The starting design is a 63-residue minibinder whose two helices lie against the target, a nicotinamidase from unclassified Klosneuvirinae.

Target sequence: MNPGMGVIHNMKNGALIIMDMQNDFCVGGPISHEKSLEIIPLINKLRDEFKYIFLTRKLYQENHSSFRNYGGKMHEHCVKDTYGSNFNPYLNITPNDMVITRGTLQKFDSNSAFYDADDIRKETNFHHLLQINGIHELYFCGIGMDSSIFATVLDAINLKYKCYVYQECVAYSNKSIYEKYTMYLESVGVKFI

Starting binder sequence: MTEIEAKIEFLKDLEELAEEFKKEYDENKDDDDSADYTYMMLTFTKKMRKQLKEDLKEFKEEE

A model of the two together, with the target as the first chain:
């Protein structure tokens, strides 16, 4: 412990994982999540408790196969080099934050920050970065508790990480789904704090 | 509850959710905004169901 750095700073052992705080998922975007804007100031305070910060994002090519113009069912969102794919401008970000990008291949989608392409199990560098930094405890917040957060936490548990979710710092679209997912995650060892 | 038991119970929940989303999608597919969300959730739920079934096979083989 560095005696001059202040006893009042209690850094968590582990990393804060800020999931998908992108404009297209926020209120006003094409895939809007309620509470997405109100959790931003909470996350901005929360990050001060962590040495390690990861920011996840979905980043599609403009011709992604999930889009209606290319045979899919979805409107365009989180497209590379667009405002919609950018992190929300009110989210505090520093140069030391580690960015995890997924969904970059035209033919494949990704729900988990651990995989760039779920179906073929093409990894992102998330697991590698966690391992080389000696991180074993993951604290989740952000958008997609009923989708990307859930999928990422599932993979983290299977990879033997200890997982926490800040329940006041997550956004979701469906309360019933959130409740079912929360019950399952608790039953397999995730703590909601 | 054991991890296997938890996965089996959640698999039942995912099957029910998939049926609910499929019904909602079929009833609302002409409303572009609600259809996008429902389709996303149907697709997501099916992927989680597939993943959980695969996890169950691996877990049982390790016993």
């Amino acid at each position: 412990m560095n005696p001059g750095m202040g006893v009042i700073h209690n850094m968590k052992n582990g990393a804060l994982i800020i999931m998908d705080m992108q404009n297209d998922f926020c209120v006003g975007g094409p895939i809007s999540h309620e509470k997405s804007l109100e959790i931003i100031p909470l996350i901005n305070k929360l990050r001060d408790e962590f040495k390690y910060i990861f920011l996840t994002r979905k980043l599609y090519q403009e011709n992604h196969s999930s889009f209606r113009n290319y045979g899919g069912k979805m409107h365009e969102h989180c497209v590379k080099d667009t405002y919609g794919s950018n992190f929300n401008p009110y989210l505090n970000i520093t140069p030391n934050d580690m960015v995890i990008t997924r969904g970059t291949l035209q033919k494949f989608d990704s729900n988990s920050a651990f995989y760039d392409a779920d179906d073929i199990r093409k990894e992102t560098n998330f697991h590698h970065l966690l391992q080389i930094n000696g991180i074993h405890e993951l604290y989740f917040c952000g958008i997609g508790m009923d989708s990307s957060i859930f999928a990422t936490v599932l993979d983290a548990i299977n990879l033997k990480y200890k997982c926490y979710v800040y329940q006041e710092c997550v956004a979701y679209s469906n309360k019933s789904i959130y409740e079912k997912y929360t019950m399952y995650l608790e039953s397999v060892g995730v703590k909601f704090i | 509850m054991t991890e296997i038991e938890a996965k089996i119970e959640f698999l039942k929940d995912l099957e029910e959710l998939a049926e609910e989303f499929k019904k909602e999608y079929d009833e609302n597919k002409d409303d572009d905004d609600s259809a996008d969300y429902t389709y996303m959730m149907l697709t997501f739920t099916k992927k989680m169901r597939k993943q959980l079934k695969e996890d169950l096979k691996e877990f049982k083989e390790e016993e």

On the binder's first helix, Lys7 and Phe10 meet the target's Tyr184, Asp13 pairs with its Lys180, and Phe21 rests on its Ile177. On the second, Asp32 and Asp36 form salt bridges to the target's Arg68, while Phe44 sits among the target's Asn111, Ser147, Phe150, Ala151 and Tyr181.

All structures and outcomes here are computed predictions, untested by experiment. Each design mutates the parent sequence, meaning the best binder so far, and is compared with it.

The first design, Met40Phe, is predicted to bind more tightly. Methionine on the second helix touches the target's Ile31 and Met74; phenylalanine keeps Met74 and trades Ile31 for Ser147. A rigid ring may fill this space better than a flexible chain. Phe40 enters the parent sequence.

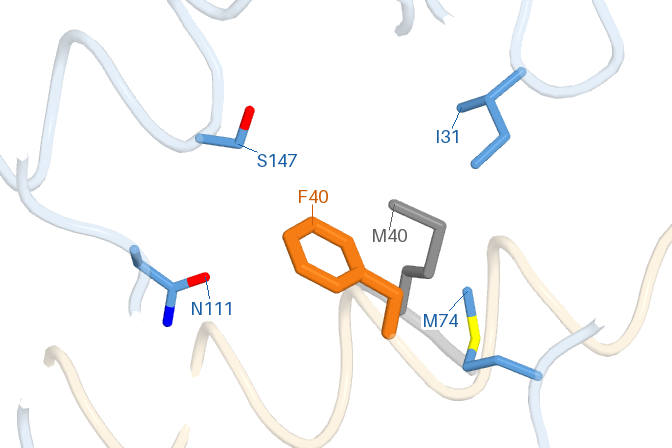
Met40Phe near the target's Ile31, Met74 and Ser147, with the old side chain gray, the new one orange and target residues blue. The close-ups each come from a single predicted structure, whose polar contacts are dashed; only those that persist from model to model count as bonds in the text.

With Phe21Tyr, predicted binding is weaker. Either ring lies against the target's Ile177, although the binder's Leu17 loses touch with the target's Lys180. The added hydroxyl finds no hydrogen-bond partner on the target and may be costly beside a nonpolar side chain. Phe21 stays.

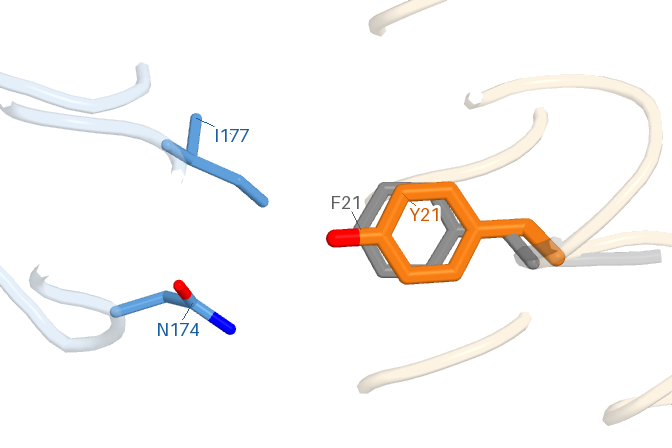
Phe21Tyr beside the target's Asn174 and Ile177.

Combining Phe40Leu and Phe44Met gives much lower predicted affinity. Leu40 holds the target's Met74 but not Ser147, and Met44 no longer reaches its Phe150 or Ala151. Both rings give way to smaller side chains, probably loosening the packing, but their separate effects are unknown. Neither mutation is kept.

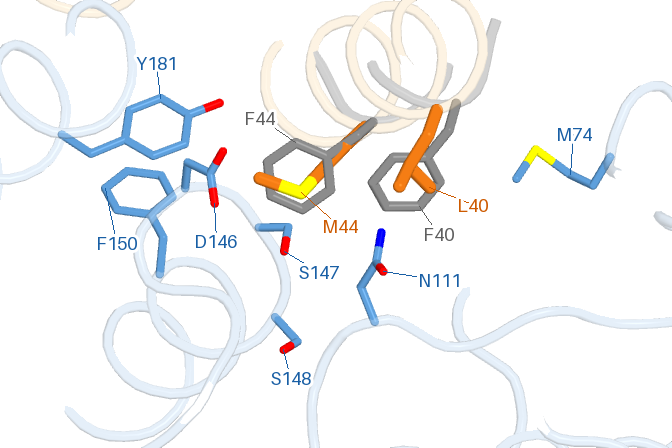
Phe40Leu and Phe44Met with the target's Met74, Ser147, Phe150 and Tyr181.

Asp13Tyr is superior by the score. In the parent sequence, this first-helix aspartate now only grazes the target's Lys180. Tyrosine lies against both Lys180 and Tyr181, and the binder's Leu14 also gains contact with Tyr181. A broad ring against lysine's hydrocarbon stem seems to offer more than a marginal charge pair. Tyr13 is carried forward.

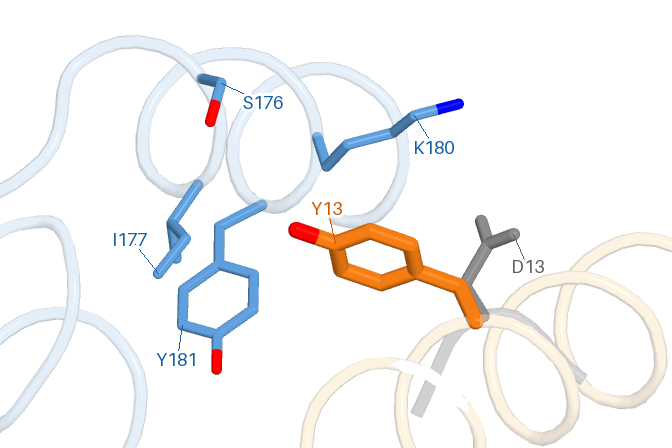
Asp13Tyr beside the target's Lys180 and Tyr181.

For Met41His with Leu52Gly, predicted affinity is higher. Met41 only brushes the target's Asp146 and Ile177, whereas histidine packs against Ile177 and hydrogen-bonds to Ser173. Gly52 gives up leucine's contacts with the target's Leu154 and Tyr184. Histidine's polar ring plausibly suits this partly polar site, but the gain can be assigned only to the pair. Both join the parent sequence.

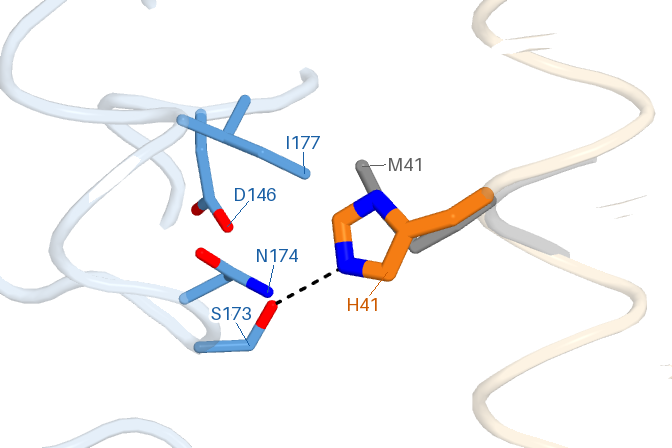
Met41His among the target's Asp146, Ser173, Asn174 and Ile177.

Tyr25Trp leaves predicted binding about the same. The larger ring turns a glancing contact with the target's Lys73 into real packing, while the binder's Asp32 loses contact with the target's His75. An added contact need not bring a net gain, and Tyr25 remains.

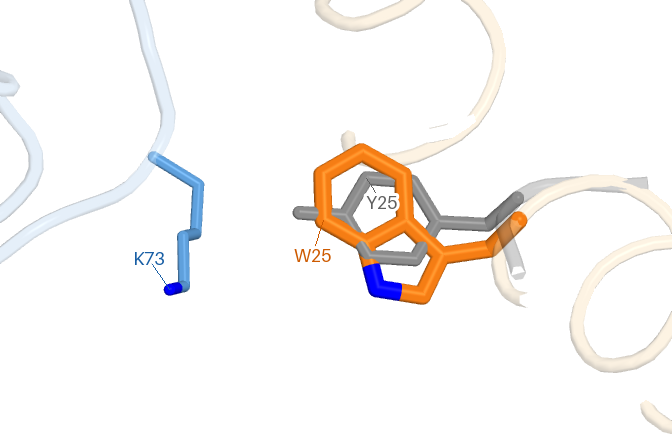
Tyr25Trp next to the target's Lys73.

Glu54Leu makes little difference to the score. Neither side chain at this second-helix position touches the target steadily, so leucine has no evident surface to bury. The hydrogen bond from the binder's Gln51 to the target's Asp155 also disappears. The parent sequence is unchanged.

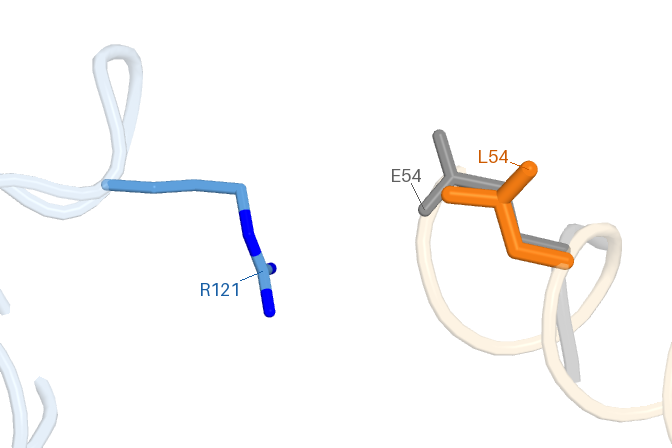
Glu54Leu with the target's Arg121.

The design carrying Phe10Tyr and Phe44Leu is predicted to bind far more weakly. In the parent sequence, both phenylalanines touch the target's Phe150 and Tyr181, forming an aromatic cluster. The mutant cannot be placed on the target with confidence, so its contacts are unknown. Either the added hydroxyl or the lost ring could disturb the cluster, and both mutations are dropped.

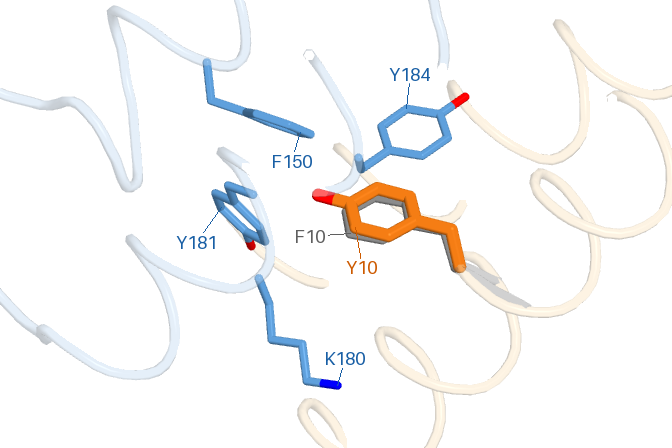
Phe10Tyr, overlaid on the earlier design's pose, with the target's Phe150, Tyr181 and Tyr184.

Predicted affinity is essentially unchanged by Ala35Ser. Alanine scarcely reaches the target's Arg68, and serine adds a hydrogen bond to it. That bond may merely replace one with water, and the binder's aspartates already engage this arginine. Ala35 is retained.

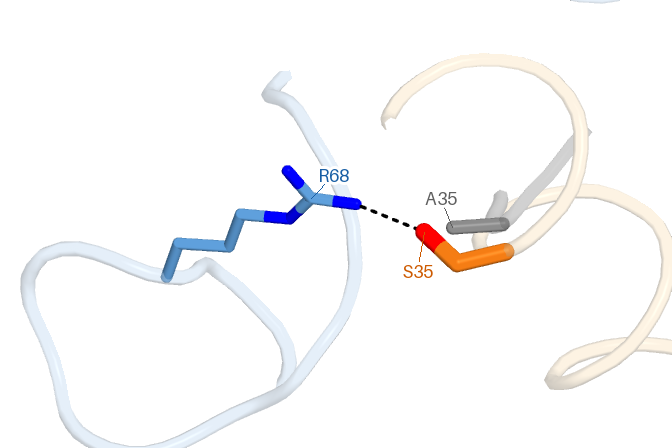
Ala35Ser beside the target's Arg68.

Gln51His scores about level with the parent sequence. Histidine loses glutamine's hydrogen bond to the target's Asp155, and the bond from the binder's Asp55 to the target's Asn158 goes too. These polar links appear to contribute little. Gln51 stays.

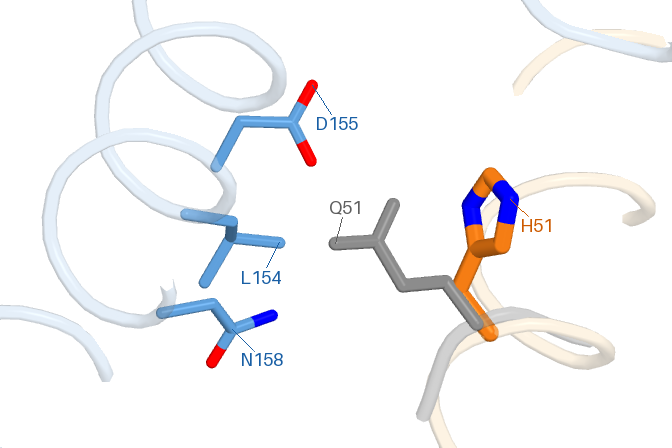
Gln51His near the target's Leu154, Asp155 and Asn158.

Lys7Ala together with Tyr25Trp is inferior by the score. Lysine both packs against and hydrogen-bonds to the target's Tyr184, which alanine hardly reaches, and the binder's Glu3 loses the target's Val188. Trp25 again meets the target's Lys73. Since Tyr25Trp alone is neutral, shortening Lys7 is the likely cause. The pair is set aside.

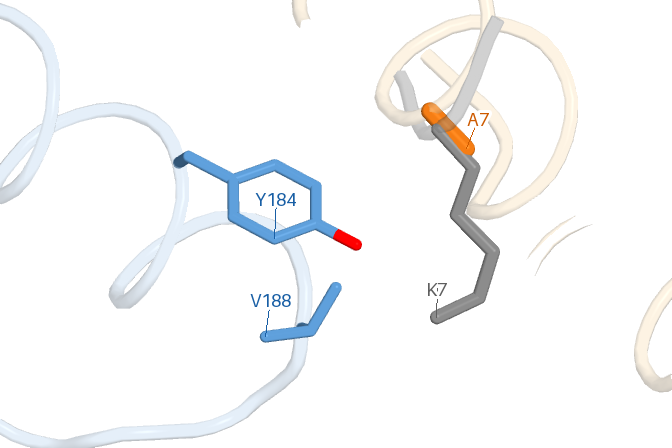
Lys7Ala with the target's Tyr184 and Val188.

With Tyr39Phe, predicted binding holds steady. Both rings lie against the target's Lys73 and Met74, suggesting that the hydroxyl is dispensable. A new backbone hydrogen bond between the binder's Asp32 and the target's Arg68 brings no net benefit, and Tyr39 remains.

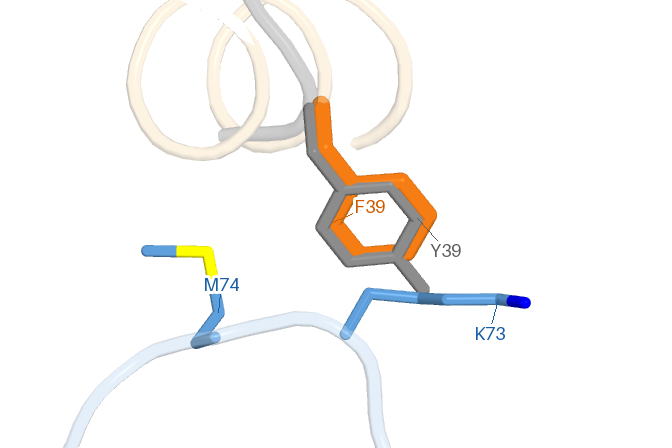
Tyr39Phe against the target's Lys73 and Met74.

Pairing Tyr25Trp with Glu58Arg yields much the same predicted affinity. Trp25 packs against the target's Lys73 as before. Glu58 has no steady partner, and arginine only skims the target's Asn158, so the charge reversal probably lies too far out to matter. Neither is adopted.

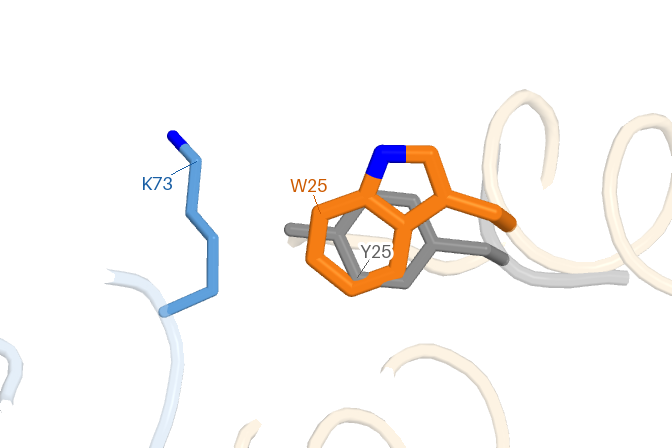
Tyr25Trp beside the target's Lys73.

His41Lys is predicted to bind more weakly. Histidine's hydrogen bond to the target's Ser173 and its packing against Ile177 give way to a faint touch on Asn174. Nearby contacts rearrange, and the binder's Asp36 loses its salt bridge to the target's Arg68. A compact ring seems to fit here better than a long, charged chain, so His41 is kept.

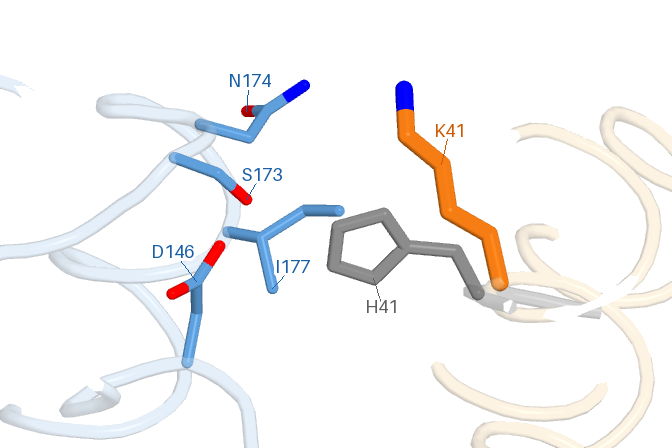
His41Lys among the target's Asp146, Ser173, Asn174 and Ile177.

Predicted binding is far weaker with Phe21Ile. Phenylalanine covers the target's Ile177, but the mutant has no reliable pose from which to read contacts. Isoleucine is nonpolar yet shorter and branched, while tyrosine, also inferior, adds polarity. The position therefore seems to need both the shape and the nonpolar character of Phe21, which stays.

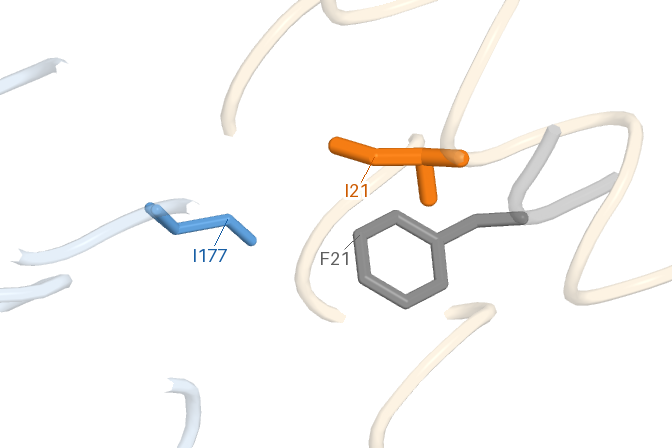
Phe21Ile with the target's Ile177.

The combination of Tyr25Phe and Phe44Tyr is far inferior by the score. Phe25 gains packing against the target's Lys73. Tyr44 hydrogen-bonds to the target backbone at Ser147 and Ala151 but loses contact with Phe150. Because position 25 tolerates tryptophan, suspicion falls on a hydroxyl crowding the site around residue 44, though neither mutation is tested alone. Both are discarded.

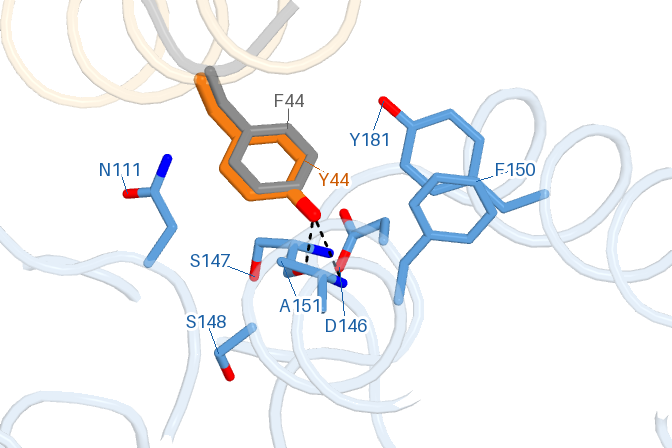
Phe44Tyr among the target's Ser147, Phe150, Ala151 and Tyr181.

Tyr13Phe with Phe44Met has much lower predicted affinity. The parent's Tyr13 and Phe44 both touch the target's Tyr181, but the mutant's placement is too uncertain to show what replaces those contacts. Every design that alters Phe44 fares far worse, which points to that ring, although each carries a second mutation. The parent sequence stands.

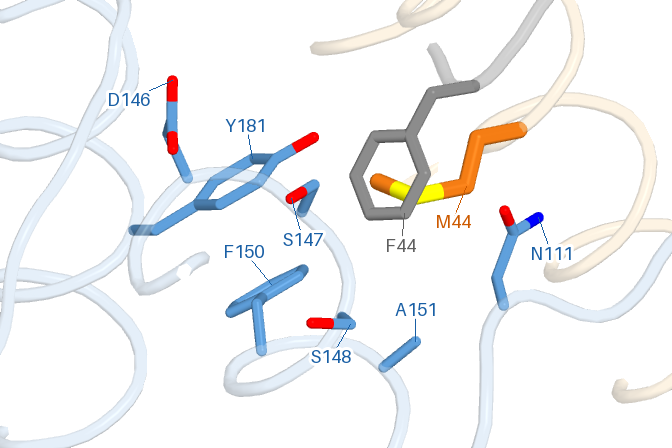
Phe44Met among the target's Asn111, Ser147, Phe150 and Tyr181.

The best design overall carries Asp13Tyr, Met40Phe, Met41His and Leu52Gly. It is far superior to the starting design by the score, and its interface is predicted with confidence.

Final binder sequence: MTEIEAKIEFLKYLEELAEEFKKEYDENKDDDDSADYTYFHLTFTKKMRKQGKEDLKEFKEEE

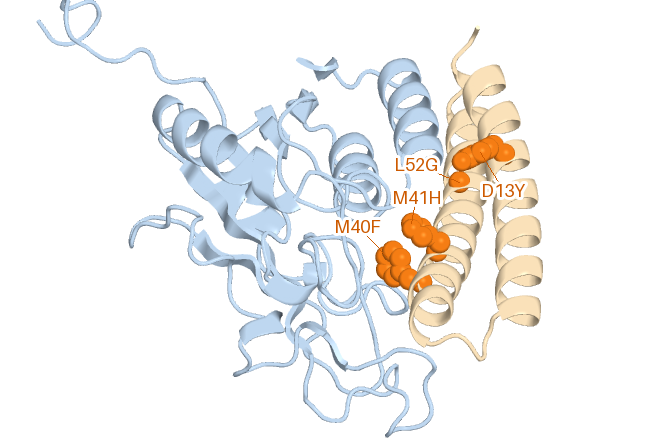
The final complex, with the target pale blue, the binder pale orange and side chains that differ from the start as orange spheres.

For this target, the predictions favor an aromatic center. Phenylalanines at binder positions 10 and 44 meet the target's Phe150 and Tyr181, though the evidence for both comes from paired mutations. The binder's Phe21 covers the target's Ile177, its Phe40 spans Met74 and Ser147, and its Tyr13 lies along Lys180 and Tyr181. Around this center, the predictions favor a long lysine at position 7 for the target's Tyr184 and a histidine at 41 for its Ser173 and Ile177. The binder's Asp32 and Asp36 complement the target's Arg68 but are never varied.

The changes to avoid, by these predictions, are shrinking the central phenylalanines or adding hydroxyls to them, shortening Lys7, and placing lysine at 41. The substitutions tried at binder positions 35, 39, 51, 54 and 58, like tryptophan at 25, change little, even when they add a contact.